Fitting a minibinder to a bacterial ArsR family regulator

The surface that the binder covers is mostly helical, with a few loop residues alongside, and it mixes charged, polar and nonpolar side chains. It belongs to a bacterial regulatory protein of the ArsR family from Thiotrichales, and the sequence shown may be a single domain of that protein.

Target sequence: MSSITNFLKVISDKNRLIILYVLNKNTLCVCDIQKLISLTQGALSIQLKNLVTTGLLESFKQGKWVFYKLDKNIPKYQLNILNELFKQVDKDEEVQQIISRLEISEICKI

Starting binder, 88 residues: HGPKDELREYLDGLLEKVKKGADTKKSARAFRKFTSDFKKKYKKFEAQDMAALADYFEDKADLYVENGGNEDLLEKIREVVYDFLDFQ

In silico complex, binder last:
């Protein structure tokens, strides 16, 4: 029961949900993710680490940059819930306007 | 002892109490209060950064209990806070 409530608590944050939504379709570094949300670099970096240790993101280094993507081992029930939430985010005009500004940096392209 | 050492020492003490069985919800609330007071005391620290550290502590402390006292989760808290301070 507590792991279910922890998952729900983690994904109930607007910034975390936007991060997960974008990383569902992209592998990005911190600098590109920061363009989408109004967090300091410090706060964003901590939130990404939180999502990694929660099991929702994985990270890897390429050169001097750290990249993030959805974790491949997310429990199926959690991925199903996320996918249903992402269908609602698809319809959210505020979020779609935010992500329309995404331009992947040349140095952060994979 | 500067501000960074003050935060490190408080964190280390709190994590030791958690390892010895202190209530994790109370510990997470204590850390949030400390970081809130800390950013008021030292203007160079951003409120968003302090809130994010407190969120991280709370979330990993909850997982620590769920995973039967996995000390790796406490070390991850320490690691994240120390790494943050090293870049300030």
């Amino acid at each position: 029961m507590s792991s279910i409530t922890n998952f729900l608590k983690v994904i109930s944050d607007k910034n975390r949900l936007i991060i997960l939504y974008v990383l569902n379709k992209n592998t990005l570094c911190v600098c590109d993710i920061q363009k989408l949300i109004s967090l300091t670099q410090g706060a964003l970096s901590i939130q990404l680490k939180n999502l990694v240790t929660t099991g929702l993101l994985e990270s890897f280094k390429q050169g001097k940059w750290v990249f993030y993507k959805l974790d491949k081992n997310i429990p199926k029930y959690q991925l199903n819930i996320l996918n249903e939430l992402f269908k609602q985010v698809d319809k959210d005009e505020e979020v779609q306007q935010i992500i329309s500004r995404l331009e992947i940096s040349e140095i952060c392209k994979i | 002892h500067g501000p960074k050492d003050e935060l490190r020492e408080y964190l280390d003490g709190l994590l030791e109490k958690v390892k010895k069985g202190a209530d994790t919800k109370k510990s997470a609330r204590a850390f949030r209060k400390f970081t809130s007071d800390f950013k008021k005391k030292y203007k160079k620290f951003e409120a968003q950064d302090m809130a994010a550290l407190a969120d991280y502590f709370e979330d990993k402390a909850d997982l620590y209990v769920e995973n039967g006292g996995n000390e790796d989760l406490l070390e991850k808290i320490r690691e994240v806070v120390y790494d943050f301070l090293d870049f300030q």

Every structure and outcome here comes from computation, with no affinity measured. Each step applies one or more mutations to the running best, initially the starting binder, and is judged against it. Mutations are always in the binder.

What does p.Asp49Met, in helix 3, do? It is predicted to destabilize the complex greatly and is dropped. The binder's Asp49 hydrogen-bonds to the target's Thr40 and Ala43 backbone while resting against Gly42. The methionine variant has no reliable placement, so its contacts are unknown. A longer, nonpolar side chain probably cannot replace those close polar interactions.

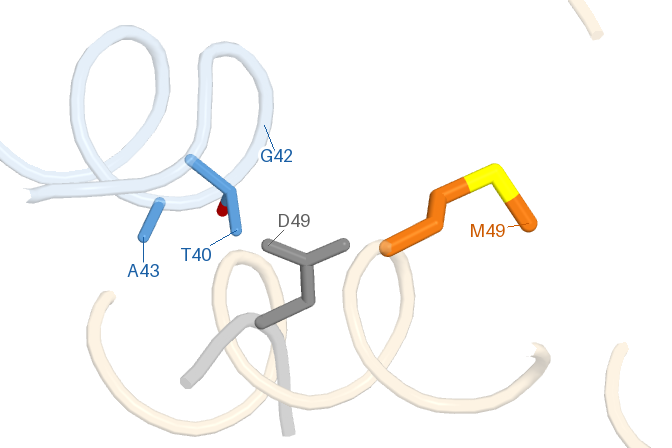
The p.Asp49Met variant is laid onto the earlier pose by target Thr40, Gly42 and Ala43, with the old side chain gray, the new one orange and target residues blue. Only one of the repeated predictions is pictured each time, with dashes for its possible hydrogen bonds; only those that persist from model to model count as bonds in the text.

How do p.Ala52His, p.Leu53Val and p.Asp59Ser fare together in helix 3? The set is computed to be highly unfavorable, with no dependable pose, and is discarded. Originally Ala52 touches the target's Ala43 and Ile46, Leu53 also meets Ile46, and Asp59 bonds to the target's Lys9, Arg16 and Asn50. Crowding, a shortened hydrophobic contact or a lost charge could each be responsible.

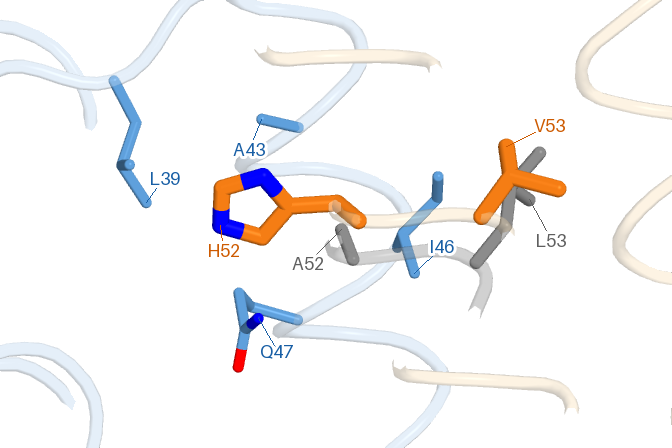
The mutations p.Ala52His and p.Leu53Val are shown with target Leu39, Ala43, Ile46 and Gln47.

What follows from p.Gln48Arg, also in helix 3? A large destabilization is predicted, so glutamine stays. Gln48 lies along the target's Leu39 and Thr40 and hydrogen-bonds to the backbone of Ser38 and Thr40. Arginine leaves the binding geometry uncertain, perhaps because it is too long for this loop and its charged tip can only donate hydrogen bonds.

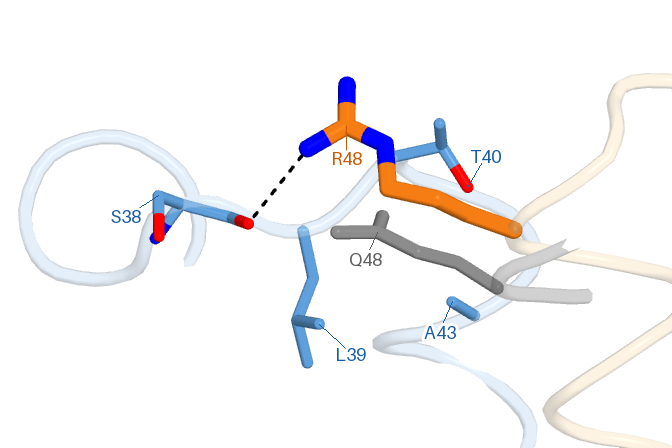
The mutation p.Gln48Arg is shown beside target Ser38, Leu39, Thr40 and Ala43.

What is the effect of p.Ala52Phe alone? It is computed to be strongly unfavorable and is not kept. Alanine's methyl group sits directly against the target's Ala43 and Ile46, whereas the phenylalanine variant cannot be placed with confidence. The likely reason is that the two helices approach too closely to admit a ring.

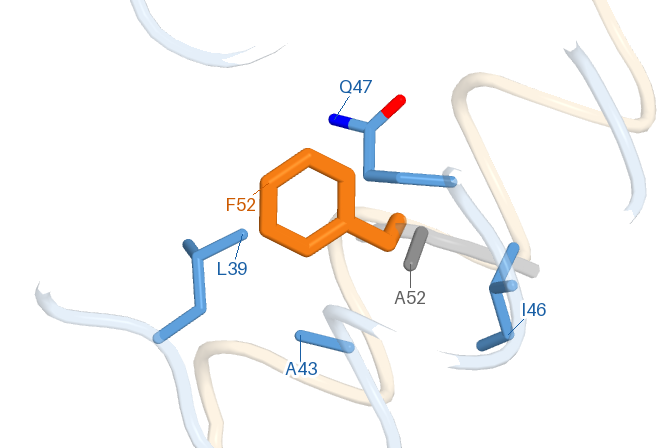
The mutation p.Ala52Phe is shown near target Ala43, Ile46 and Gln47.

What happens with p.Glu46Lys in a loop, p.Lys60Thr in helix 3 and p.Glu71Tyr in helix 4? The combination is predicted to stabilize the complex and becomes the running best. The binder's Lys46 leans on the target's Thr40, which glutamate only grazed. Thr60 gives up lysine's hydrogen bonds to the target's Asn50, Thr53 and Thr54, keeping just a faint touch on Thr53. Neither residue at position 71 makes lasting contact.

Elsewhere, Asp59 settles against the target's Val10 and Asn50, while Leu63, Glu66 and Lys76 lose contacts with the target's Asn6, Ser2 and Thr53, respectively. No single mutation can take the credit, but the hydrogen bonds of Lys60 appear dispensable in this setting.

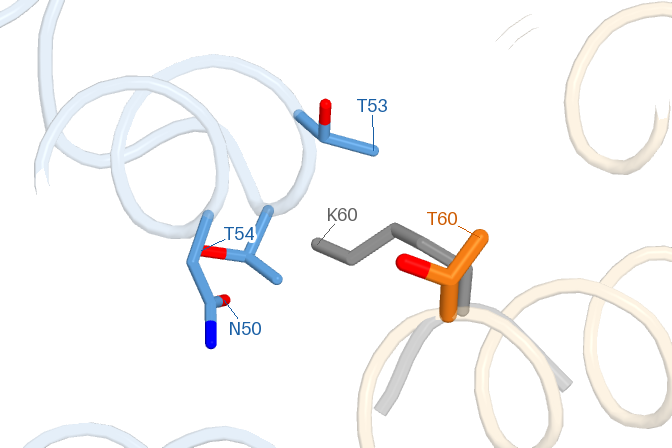
The mutation p.Lys60Thr is shown with target Asn50, Thr53 and Thr54.

How does the new running best respond to p.Leu53Asp in helix 3? The mutation is predicted to destabilize the complex severely and is rejected. Leucine supplies a hydrophobic partner for the target's Ile46. With aspartate no trustworthy pose emerges, plausibly because a carboxylate would have to shed water beside a side chain that offers no polar bond in return.

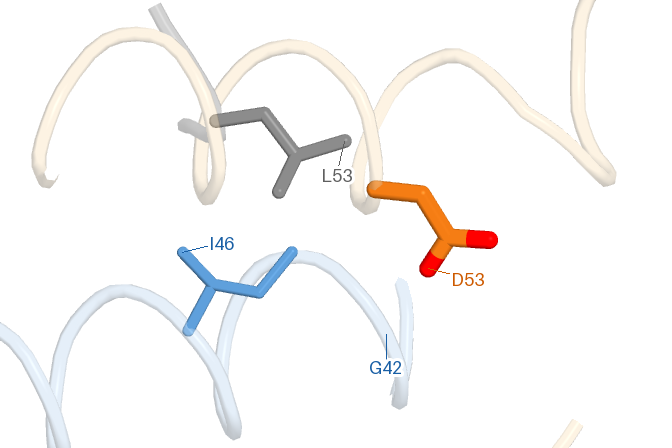
The p.Leu53Asp variant is laid onto the earlier pose near target Gly42 and Ile46.

What comes of combining p.Ala52Val, p.Glu58Phe and p.Leu63Ile along helix 3? The result is computed to be very unfavorable, and the running best stands. Beforehand, Ala52 nestles among the target's Ala43, Ile46 and Gln47, Glu58 brushes Lys9, and Leu63 meets the target's Thr53. The variant's placement is unresolved. Crowding at position 52 would agree with the phenylalanine result, though valine and isoleucine also suit helices less well than the residues they replace.

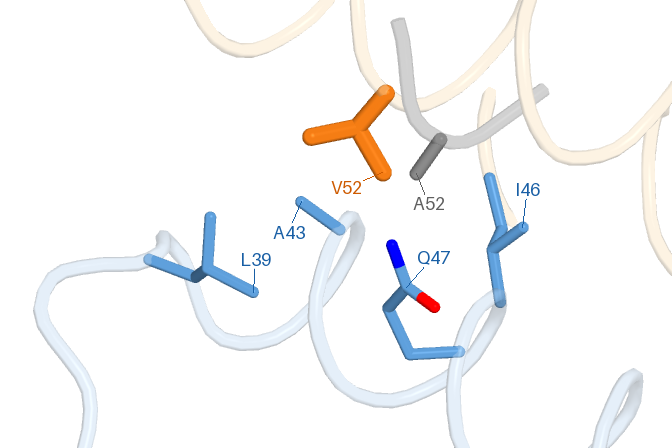
The mutation p.Ala52Val is shown near target Ala43, Ile46 and Gln47.

And what of p.Leu53Asn? This mutation is predicted to be strongly destabilizing, so leucine remains. Its contact with the target's Ile46 gives way to a complex that cannot be modelled reliably. Since neutral asparagine fares as badly as aspartate, charge alone is an unlikely explanation. Both remove nonpolar surface, and both are poorer helix formers than leucine.

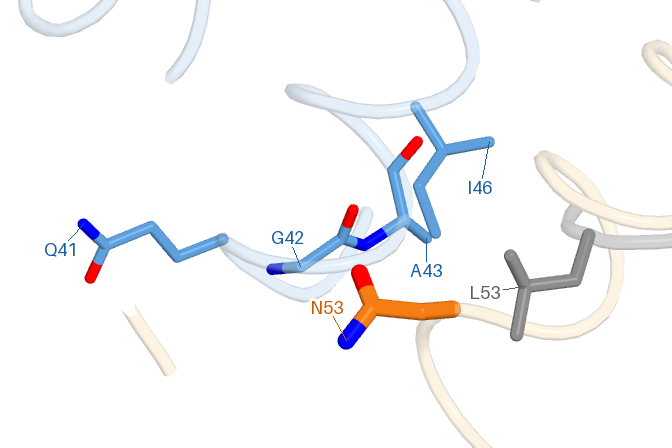
The p.Leu53Asn variant is laid onto the earlier pose near target Gly42, Ala43 and Ile46.

How does p.Asp55Glu in helix 3 compare? It is computed to be unfavorable and is set aside. Both acids form a salt bridge with the target's Arg16 and sit near its like-charged Asp13. Glutamate adds a hydrogen bond to the target's Gln47, but the binder's Lys46 loses Thr40 and Tyr56 loses the target's Ile46. The extra length may shift the binder enough to cost more than the new bond returns.

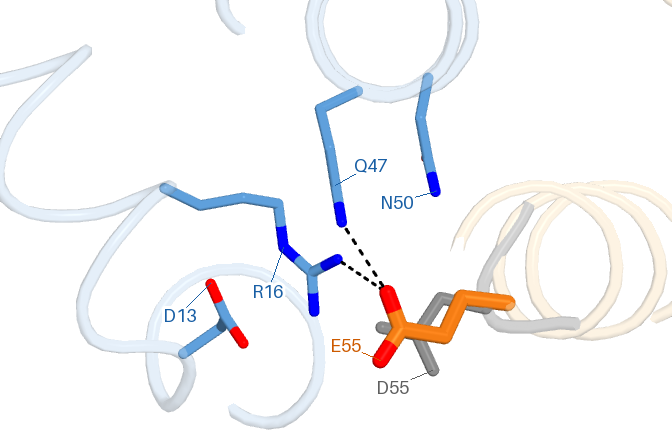
The mutation p.Asp55Glu is shown with target Asp13, Arg16, Gln47 and Asn50.

What does p.Phe84Trp do in helix 4? It is predicted to stabilize the complex and is carried forward. Either ring rests on the target's Ile46, and the broader indole may cover it more fully. Other contacts rearrange too: Asp55 presses against the target's Arg16 and Asp62 against Asn6. Meanwhile, the binder's Lys46 leaves Thr40, Asp59 loses its salt bridge to Lys9, and Glu66 loses its hydrogen bond to the Ser3 backbone.

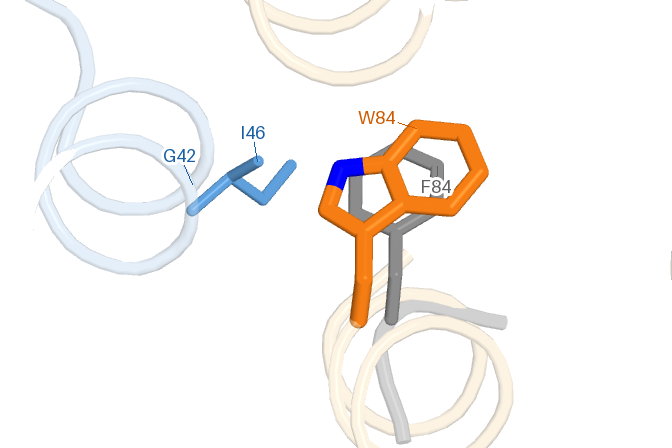
The mutation p.Phe84Trp is shown beside target Gly42 and Ile46.

How do p.Gln48Leu, p.Ala52Asn and p.Asp59Ser play out in helix 3? Together they are computed to be highly unfavorable, and none is retained. No convincing arrangement of the chains is found. Leucine cannot make Gln48's side-chain hydrogen bonds to the target loop, asparagine adds polar bulk where Ala52 meets the target's Ile46, and serine shortens Asp59's reach toward the target's Val10 and Asn50. Their separate effects remain unknown.

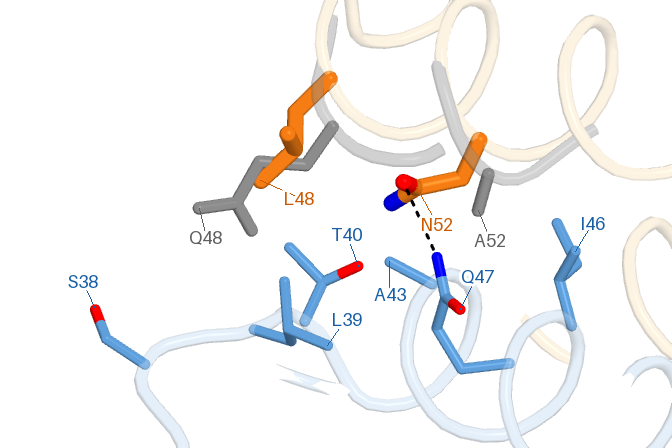
The mutations p.Ala52Asn and p.Gln48Leu are shown with target Ser38, Leu39, Thr40, Ala43, Ile46 and Gln47.

What about p.Glu58Asn, p.Asp59Lys and p.Leu63Ala, further along that helix? A large loss of stability is predicted, with no credible pose, so the running best is unchanged. In that design Glu58 forms a salt bridge with the target's Lys9, Asp59 contacts Val10 and Asn50, and Leu63 touches the target's Thr53. Removing two acids and adding a lysine near the target's Lys9 and Arg16 could be repulsive, although trimming the leucine may also matter.

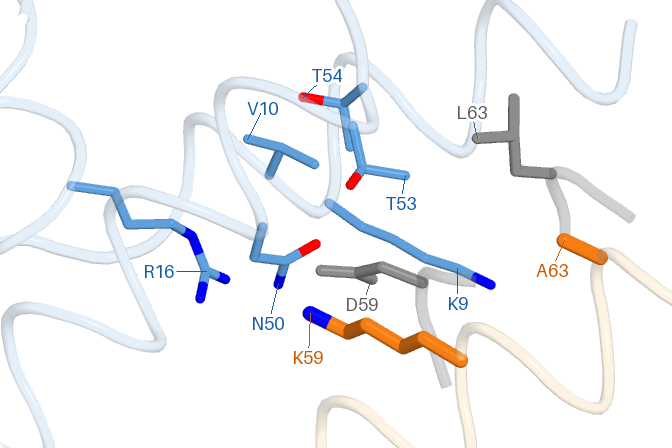
The mutations p.Asp59Lys and p.Leu63Ala are shown with target Lys9, Val10, Arg16, Asn50 and Thr53.

What results from p.Ser27Ala in helix 2? It is predicted to stabilize the complex greatly, and this variant becomes the running best. Neither serine nor alanine has a persistent target contact. The binder's Lys46 regains Thr40, and Asp55 hydrogen-bonds to the target's Gln47 while easing off Arg16. However, Asp83 loses a salt bridge to the target's Lys49, and Lys25 approaches the like-charged Lys9. These shifts do not explain so large a gain. Alanine favors helices and may steady the binder's own fold.

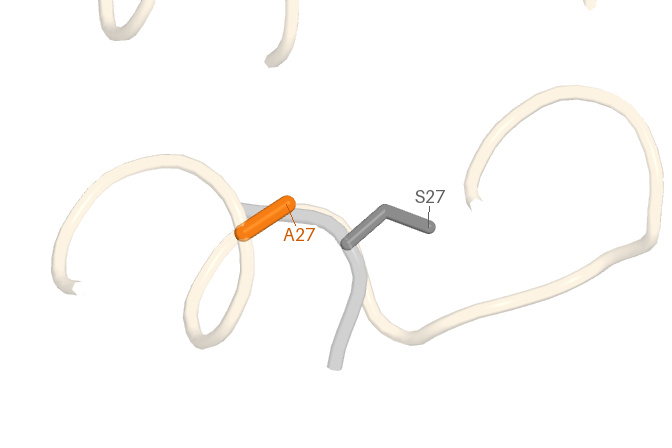
The mutation p.Ser27Ala is shown with the old binder laid onto the new pose and no target residue close enough to draw.

Where does p.Gln48Glu leave the design? It is computed to be about neutral, and glutamine is kept. Glutamate still touches the target's Leu39 and hydrogen-bonds to the Thr40 backbone, but loses the Ser38 bond and the close fit against Thr40. Trp84 gains contact with the target's Gly42, while Asp55 releases Gln47. Sharing glutamine's shape and ability to accept a hydrogen bond may be enough here.

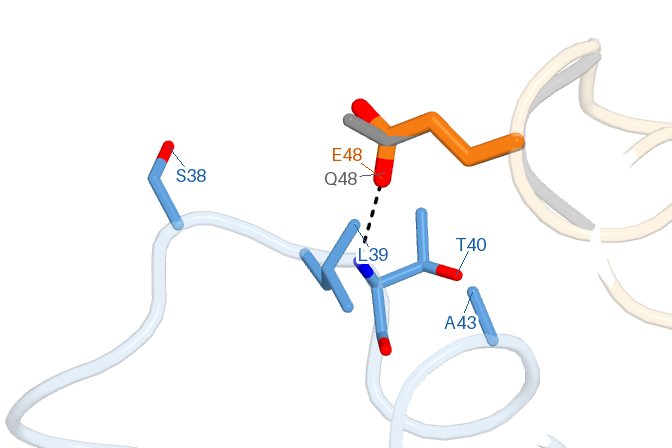
The mutation p.Gln48Glu is shown beside target Ser38, Leu39, Thr40 and Ala43.

What does p.Gln48Trp do at the same position? It is predicted to destabilize the complex sharply and is dropped. Glutamine's fit along the target's Ser38, Leu39 and Thr40 has no dependable counterpart in this variant. Like arginine, tryptophan is larger and lacks a side-chain oxygen, so size or hydrogen bonding could explain why both fare worse than glutamate.

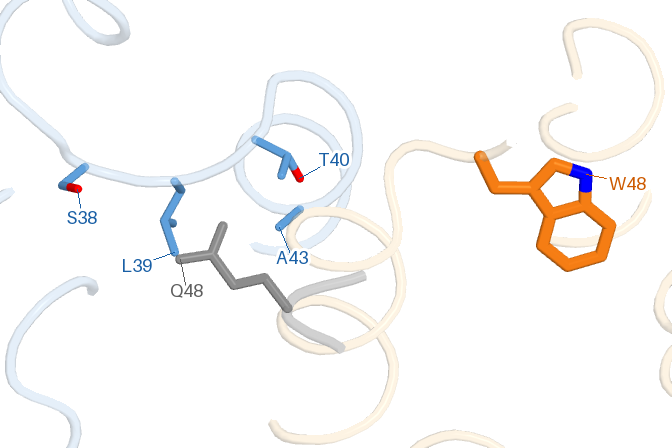
The p.Gln48Trp variant is laid onto the earlier pose by target Ser38, Leu39, Thr40 and Ala43.

How do p.Tyr56Thr, p.Glu58Arg and p.Glu66Ile fare in helix 3? The trio is computed to be strongly unfavorable, leaves the pose in doubt and is discarded. Tyr56 spans the target's Lys49, Asn50 and Thr53, hydrogen-bonding to the last. Glu58 pairs with the target's Lys9, and Glu66 touches Ser3 and bonds to Asn6. Losing the ring, reversing a charge or removing a polar partner could each contribute.

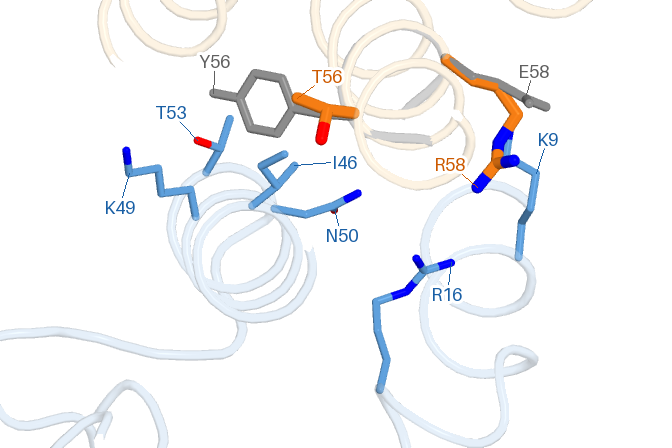
The variant with p.Tyr56Thr and p.Glu58Arg is laid onto the earlier pose near target Lys9, Arg16, Lys49, Asn50 and Thr53.

What does p.Tyr56Lys do by itself? It is predicted to be heavily destabilizing, so tyrosine stays. The variant has no well-defined placement. Lysine lacks the broad ring that covers the target's Lys49, Asn50 and Thr53, and might repel Lys49. Loss of the ring is an explanation that would also fit the variant carrying threonine here.

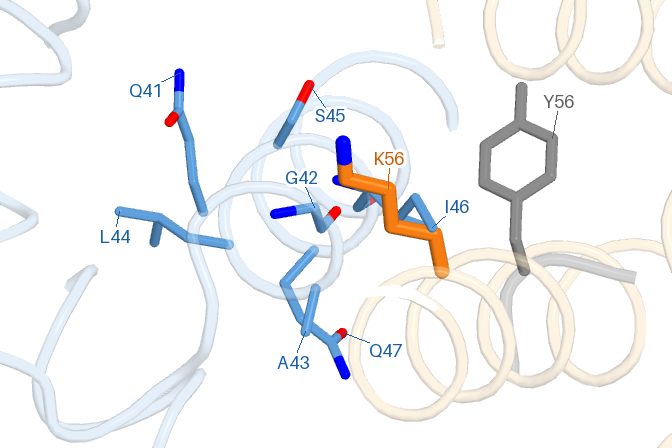
The p.Tyr56Lys variant is laid onto the earlier pose near target Ala43, Ile46 and Gln47.

The best design overall carries p.Ser27Ala, p.Glu46Lys, p.Lys60Thr, p.Glu71Tyr and p.Phe84Trp. Its interface is modelled with confidence, and its complex is predicted to be far more stable than the starting one.

Final binder: HGPKDELREYLDGLLEKVKKGADTKKAARAFRKFTSDFKKKYKKFKAQDMAALADYFEDTADLYVENGGNYDLLEKIREVVYDWLDFQ

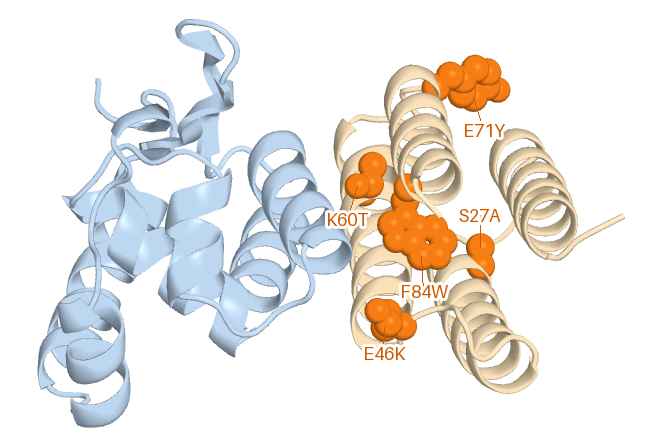
The whole final complex is shown with the target pale blue, the binder pale orange and side chains that differ from the start as orange spheres.

What, then, does this target want from a binder? The predictions favor nonpolar cover for its Ile46, supplied by a small Ala52, Leu53, Val80 and a broad Trp84, with Tyr56 lying across the target's Lys49, Asn50 and Thr53. Near the target's Thr40 loop, they favor Asp49 and either glutamine or glutamate at binder position 48.

The modelled interface also sets Asp55 and Asp59 against the target's Arg16, and Glu58 and Asp62 against its Lys9. Of these acids, only Asp55 is tested alone, and the shorter side chain is preferred. Away from the interface, the predictions strongly favor alanine over serine at binder position 27.

They argue against larger residues at binder positions 48 and 52, methionine at 49, small polar residues at 53 and lysine at 56. Less certainly, because the evidence comes from combined mutations, they disfavor positive charges at 58 and 59.